The binder covered a helical surface of an archaeal carboxymuconolactone decarboxylase family protein, where aromatic and aliphatic side chains lay among polar and charged ones. It was a 75-residue minibinder with three helices.

Target sequence: MGGRKMRSGDEALKAFQKFSEDFPEDFQKFTTFASKPYMFFDPKTRELIITTILAAKGYESEFKFHLNELMRNGFTTEELKNLLLLLLIYLGAPKFLQVFRWCKEEGKL

Starting binder sequence: MPTVEELKESKKRRLDRMEREALERVGDPDSERAKFYRNGYDSARRLIDKAPDLDAVRKAGKEAVKHVQGVQQIM

The two are predicted to dock like this:
């Protein structure tokens, strides 16, 4: 029953939090610049791009968060199955299986 | 015409609504993501609070929204 085990994604969030504390003006410039694609793409398209990149990079916690955002923005189960097939084709079976398990764990398959 | 404080409050109410919606999507209020979002919104509200006049408040409001959108997109 120990405390919550820190995931790799939590370490990245903590690093960004430290960045924001140590270099607040530079962090704000970075976030302001990062907001540009956020405002440019419609939410479904944005989340599809982000979710796909996170799947490829293997960032489980971030992938699961953005998968939920993608589905909330109208991505269907049929579309998700076809995304996974693209991952199989371009990233191979081990990555496909990893991402498939993540989708099942989030209840999206 | 709004006072400086009235406009600041208006801009901060928008940030408060955005924060509620963002934290609902995160779910777990004790998660590192929730903490990161709250800290971003706190910084955004400080940008508003620092503004000395109406034009500065309007500019800070735009920068605050960009900041929190960027925070949410980074992770």
């Amino acid at each position: 029953m120990g405390g919550r085990k820190m995931r790799s994604g939590d370490e990245a969030l903590k690093a960004f939090q430290k960045f924001s504390e140590d270099f607040p003006e530079d962090f704000q410039k970075f976030t302001t610049f990062a907001s540009k694609p956020y405002m440019f793409f419609d939410p479904k398209t944005r989340e599809l791009i982000i979710t796909t990149i996170l799947a490829a990079k293997g960032y489980e916690s971030e992938f699961k968060f953005h998968l939920n955002e993608l589905m909330r923005n109208g991505f269907t189960t049929e579309e998700l199955k076809n995304l996974l097939l693209l991952l199989l084709i371009y990233l191979g079976a081990p990555k496909f299986l990893q991402v498939f398990r993540w989708c099942k764990e989030e209840g999206k398959l | 015409m709004p006072t400086v404080e009235e406009l600041k409050e208006s801009k901060k109410r928008r940030l408060d609504r955005m924060e509620r919606e963002a934290l609902e999507r995160v779910g777990d209020p004790d998660s590192e993501r929730a903490k990161f979002y709250r800290n971003g919104y706190d910084s955004a509200r400080r940008l508003i609070d620092k503004a000395p006049d109406l034009d500065a408040v309007r500019k800070a409001g735009k920068e605050a929204v960009k900041h929190v959108q960027g925070v949410q997109q980074i992770m």

All structures and effects on binding were computational predictions, and none was measured. Each trial changed the binder and compared the variant with the current lead, initially the starting design.

The E32R variant was predicted to underperform the starting design. Binder E32, in helix 2, had rested against target D10, L13 and K14, whereas the arginine variant could not be placed with confidence. Reversing the charge beside target K14 may have turned an attraction into a repulsion.

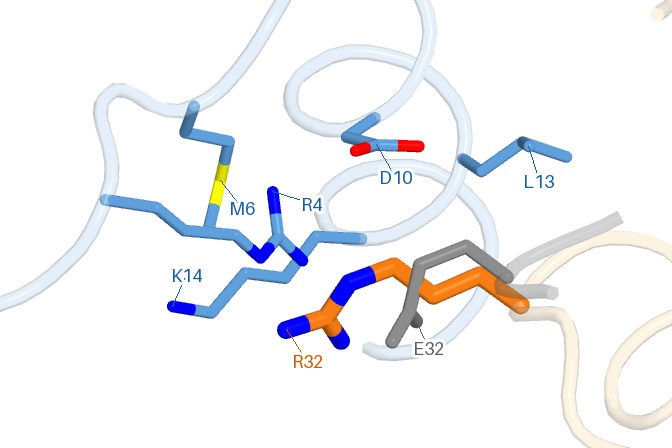
E32R near target D10, L13 and K14, with the old side chain in gray, the new one in orange and target residues in blue. The close-ups each come from a single predicted structure, whose polar contacts are dashed; the description keeps to bonds found in a majority of the models.

Versus the current lead, G70M+I74W was predicted to bind far worse. In helix 3, binder G70 had grazed target T31, A34 and S35, while binder I74 had packed against target F16, F27 and F30. No reliable binding mode emerged. Both replacements added bulk, so crowding at either position was plausible.

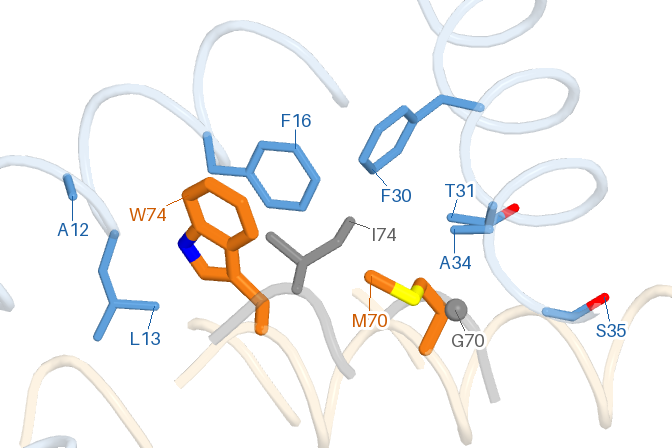
G70M+I74W with target F16, F30, T31, A34 and S35.

Modelling placed I48V about level with the current lead, and it was not kept. Neither isoleucine nor valine at this helix 2 position made steady contact with the target, consistent with a small change away from the interface.

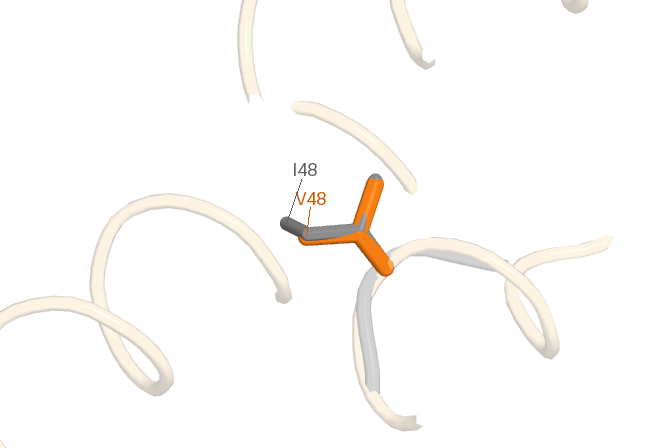
I48V, with no target residue close enough to be drawn.

R25M+R33E produced far weaker predicted binding. Binder R25, in helix 1, had formed a salt bridge with target E69 and lain against the like-charged target R72. Binder R33, in helix 2, had packed against target F65. The variant's position on the target was uncertain. Removing both positive charges and adding a negative one may have suited this partly acidic region poorly, but the changes were not separated.

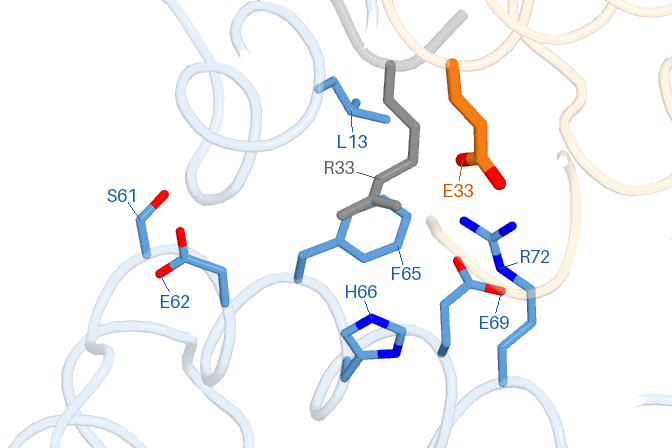
R33E with target E62, F65, H66 and E69.

Q73A greatly strengthened predicted binding and became the current lead. This helix 3 position packed against target Y38 both before and after, so the contacts alone did not explain the gain. Alanine favors helices and may have fitted beside the ring without the cost of confining a longer, polar side chain.

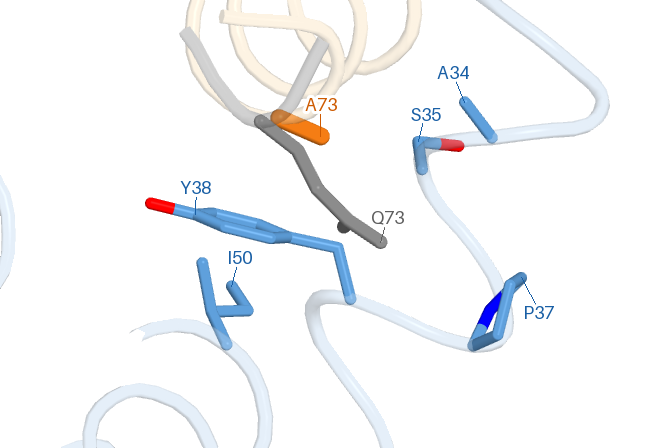
Q73A with target A34, S35, P37 and Y38.

The V26A+M75V variant was predicted to outperform the current lead and replaced it. Binder position 26, in helix 1, only brushed target F65 with either residue. At the binder's C-terminus, V75 gave up methionine's contacts with target A12 and E62, but kept those with L13 and F16 and the backbone hydrogen bond to H66. A compact hydrophobic residue apparently sufficed there, although the gain could not be assigned to either change.

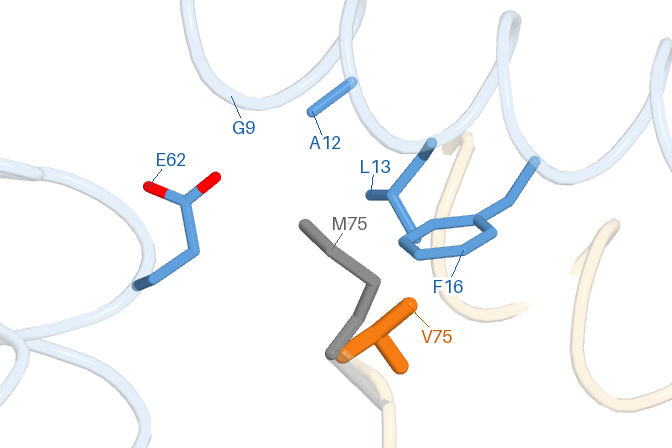
M75V with target A12, L13, F16 and E62.

Versus the current lead, R33L+V71E was expected to bind far worse. Binder L33 kept target F65 and added L13, while binder E71, in helix 3, kept target F27 and added T31. Other contacts formed around helix 3 and the terminus, but binder R25 lost its packing and salt bridge with target E69, and binder E32 lost target L13. Placing a carboxylate against an aromatic ring may have been costly, as may removing the arginine.

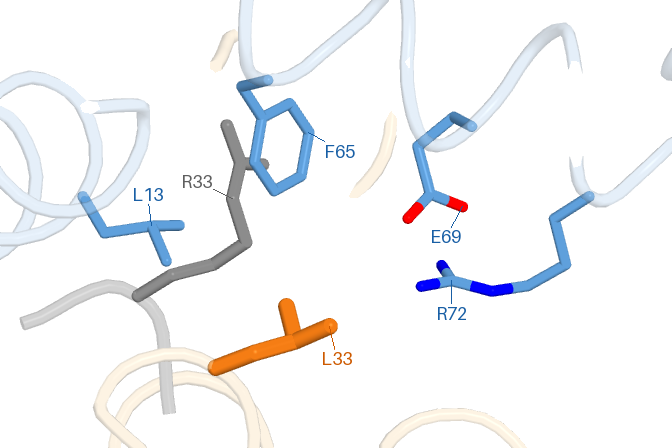
R33L with target L13, F65, E69 and R72.

The prediction for E24D+V68A was roughly level with the current lead, which was retained. Binder positions 24 in helix 1 and 68 in helix 3 had no persistent target contact before or after, which probably explained why shortening both mattered little.

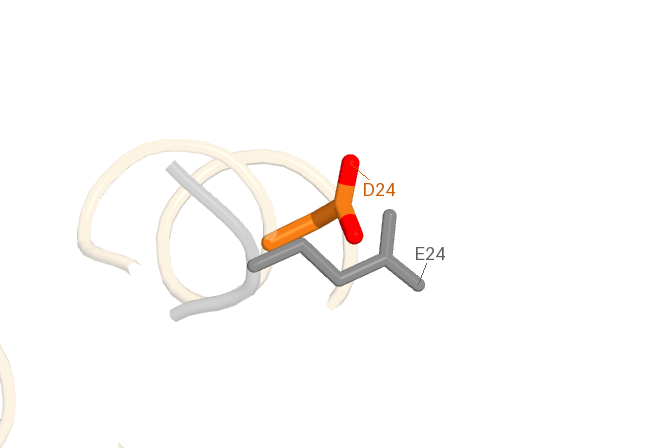
E24D, with no target residue near enough to appear.

R14E produced essentially unaltered predicted binding and was not adopted. This helix 1 position had no lasting contact with the target in either form, and even a charge reversal appeared to be tolerated.

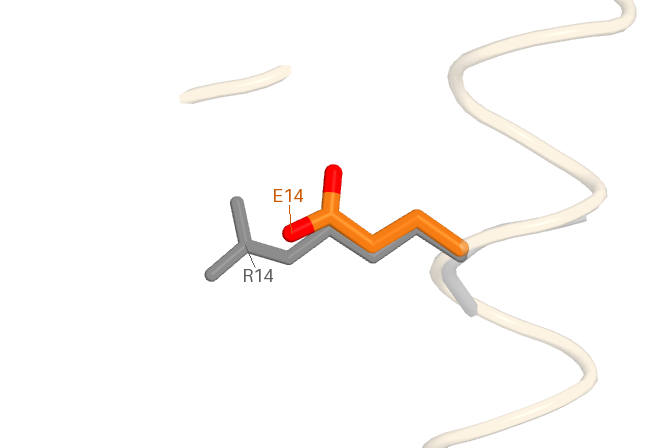
R14E, with no target residue within drawing range.

E32Q+G70R sharply weakened predicted binding. The model gave no dependable arrangement to replace the contacts of binder E32 with target D10, L13 and K14, or the light approach of binder G70 to target T31, A34 and S35. Neutralizing the glutamate may have removed an attraction to target K14, and arginine may have been too large for the glycine's place.

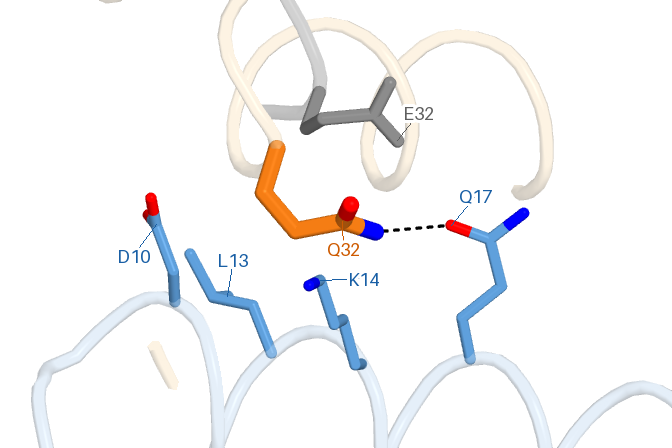
E32Q with target D10, L13, K14 and Q17.

The R25F variant was predicted to underperform the current lead. Binder F25 still lay against target E69 and R72, but could not form the salt bridge to E69. Although it removed the like-charge pairing with target R72, a nonpolar ring probably suited these charged neighbors less well than a flexible, polar side chain.

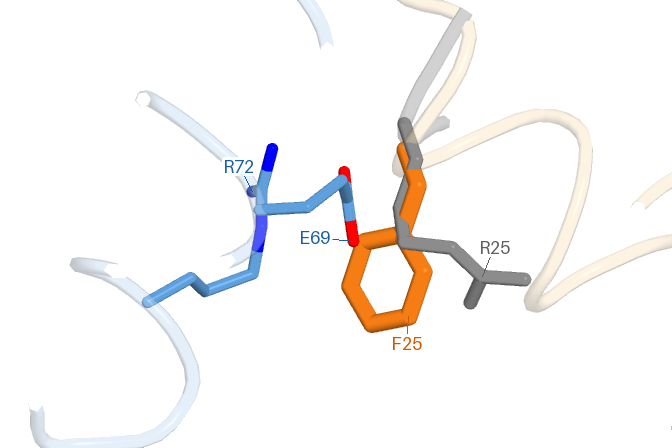
R25F with target E69 and R72.

Versus the current lead, E63D+V65T+Q72E was predicted to bind better, and all three helix 3 changes were carried forward. Binder position 63 shifted its faint contact from target T32 to Q28, position 65 still had no steady target contact, and position 72 continued to graze target Y38. Elsewhere, binder R33 gained packing against target L13, while binder R25 lost its salt bridge to target E69. That bridge was therefore not essential, and the contacts offered no clear cause for the gain.

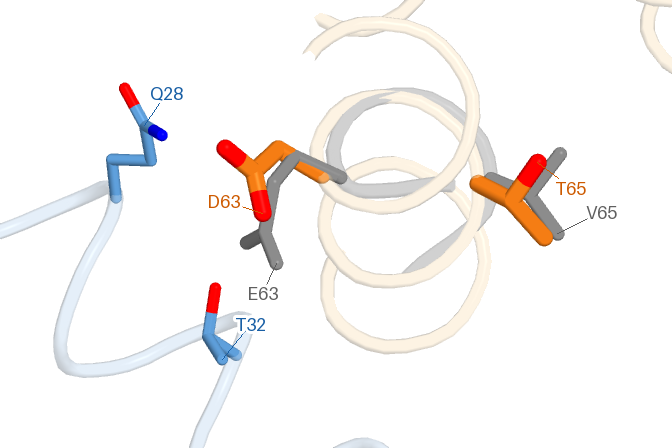
E63D+V65T with target Q28 and T32.

Modelling placed R33G far below the current lead. Binder R33 had packed against target L13 and F65, whereas glycine only skimmed L13. Binder E72 moved onto target Y38, but binder A73 lost target A34, and binder V75 lost target L13 and F16. The arginine's long side chain thus appeared to support packing beyond its own site, and glycine may also have destabilized helix 2.

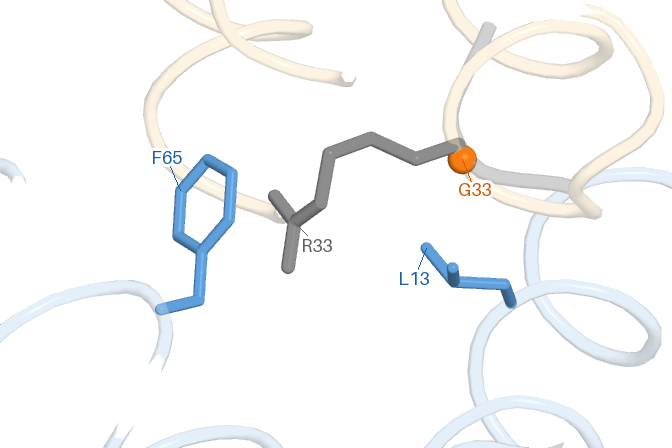
R33G with target L13 and F65.

A73F produced weaker predicted binding. Binder F73 kept alanine's contacts with target A34 and Y38 and reached P37, R46 and I50. Binder Q69 also gained target Y38, and binder V71 gained target F27. The wider contact brought no benefit, and together with the earlier glutamine result it suggested that a small residue seated this part of helix 3 best.

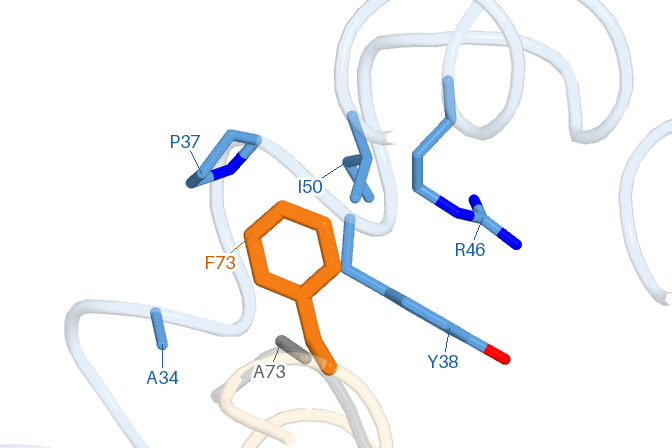
A73F with target A34, P37, Y38, R46 and I50.

E72V left predicted binding about as it was and was not kept. Binder V72 packed against target Y38, which glutamate had only brushed, but binder R33 lost target L13 and binder A73 lost target A34. The local gain and these losses may have cancelled.

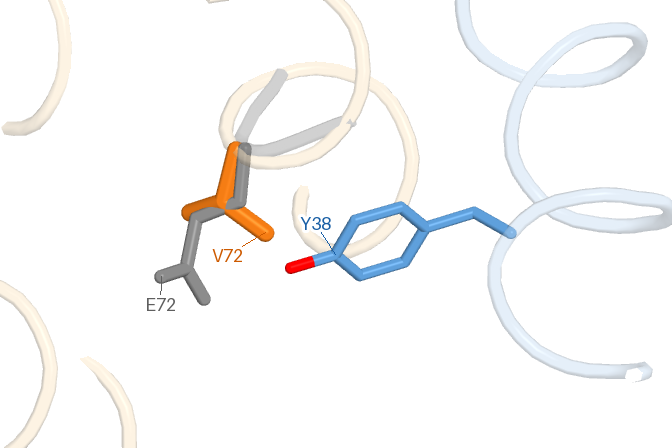
E72V with target Y38.

The R33Y+D63E+G70Y variant was predicted to fall far short of the current lead. Binder R33 had packed against target L13 and F65, D63 had lightly met target Q28, and G70 had skimmed target T31, A34 and S35. The variant had no well-defined placement. Since glutamate at position 63 had been tolerated in earlier leads, one or both tyrosines were the likelier cause.

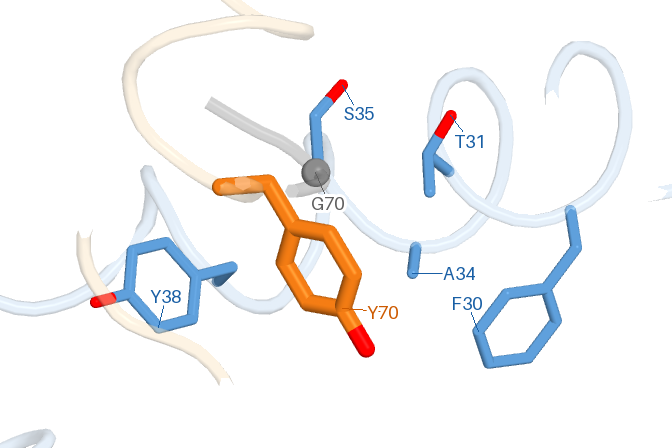
G70Y with target F30, T31, A34, S35 and Y38.

Versus the current lead, Q69L+G70A+I74K was expected to bind far worse. In helix 3, binder Q69 had lain against target M39, G70 close to target T31, A34 and S35, and I74 among target F16, F27 and F30. The resulting complex was too uncertain to assign new contacts. Burying lysine among phenylalanines was a plausible penalty, although the other two changes could have contributed.

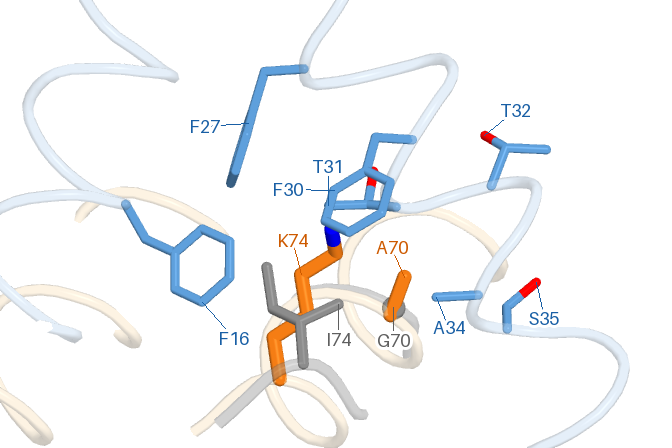
G70A+I74K laid onto the earlier design's pose, with target F16, F27, F30, T31, A34 and S35.

Modelling placed R33Q+G70Y far below the current lead, again without a trustworthy binding geometry. The shorter glutamine may not have reproduced binder R33's packing against target L13 and F65. Tyrosine may have lacked room where binder G70 had approached target T31, A34 and S35. Neither change was tested alone.

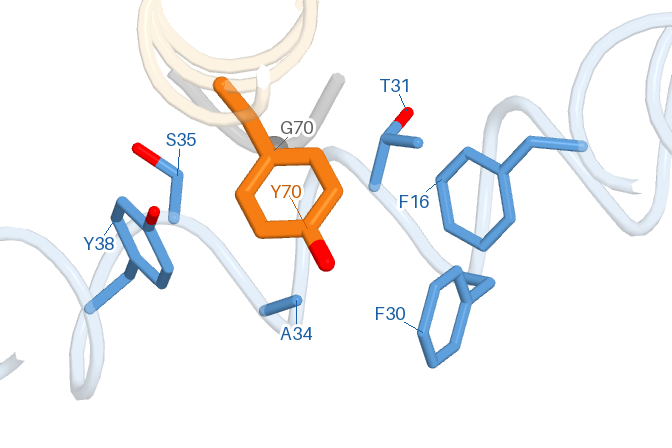
G70Y with target F16, F30, T31, A34, S35 and Y38.

The best design overall carried V26A+E63D+V65T+Q72E+Q73A+M75V. It was predicted to bind far better than the starting design, and its interface was modelled with confidence.

Final binder sequence: MPTVEELKESKKRRLDRMEREALERAGDPDSERAKFYRNGYDSARRLIDKAPDLDAVRKAGKDATKHVQGVEAIV

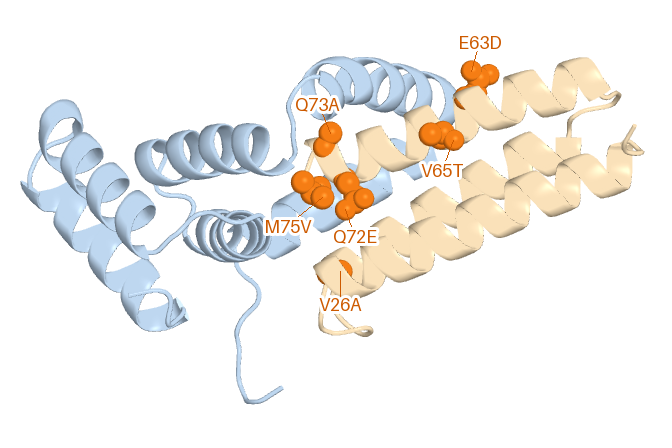
The whole final complex, with the target in pale blue, the binder in pale orange and the side chains that differ from the start as orange spheres.

Overall, the predictions favored hydrophobic packing on the patch formed by target L13, F16, F27 and F30, supplied by binder F36, I74 and V75, with the V75 backbone hydrogen-bonded to target H66. Alanine was preferred at binder position 73, against target A34 and Y38, over glutamine or phenylalanine. Around this patch, the predictions favored glutamate at binder position 32 near target K14, arginine at 33 across target L13 and F65, and arginine at 25 beside target E69. Binder N39 and H67 formed hydrogen bonds to target Q17 and T31, and binder L47 and K66 packed against target Q28 and T32, but these positions, like F36, were never varied.

The predictions argued against reversing the charge at binder position 32, removing the side chain at 33, and placing phenylalanine at 25 or 73. They also favored keeping binder G70, V71 and I74, since every variant that added a side chain at 70, a charge at 71, or bulk or charge at 74 fared far worse, although each also carried other changes. The changes tried at binder positions 14, 24, 48 and 68, away from the interface, made little predicted difference, and a broader set of contacts did not by itself improve a design.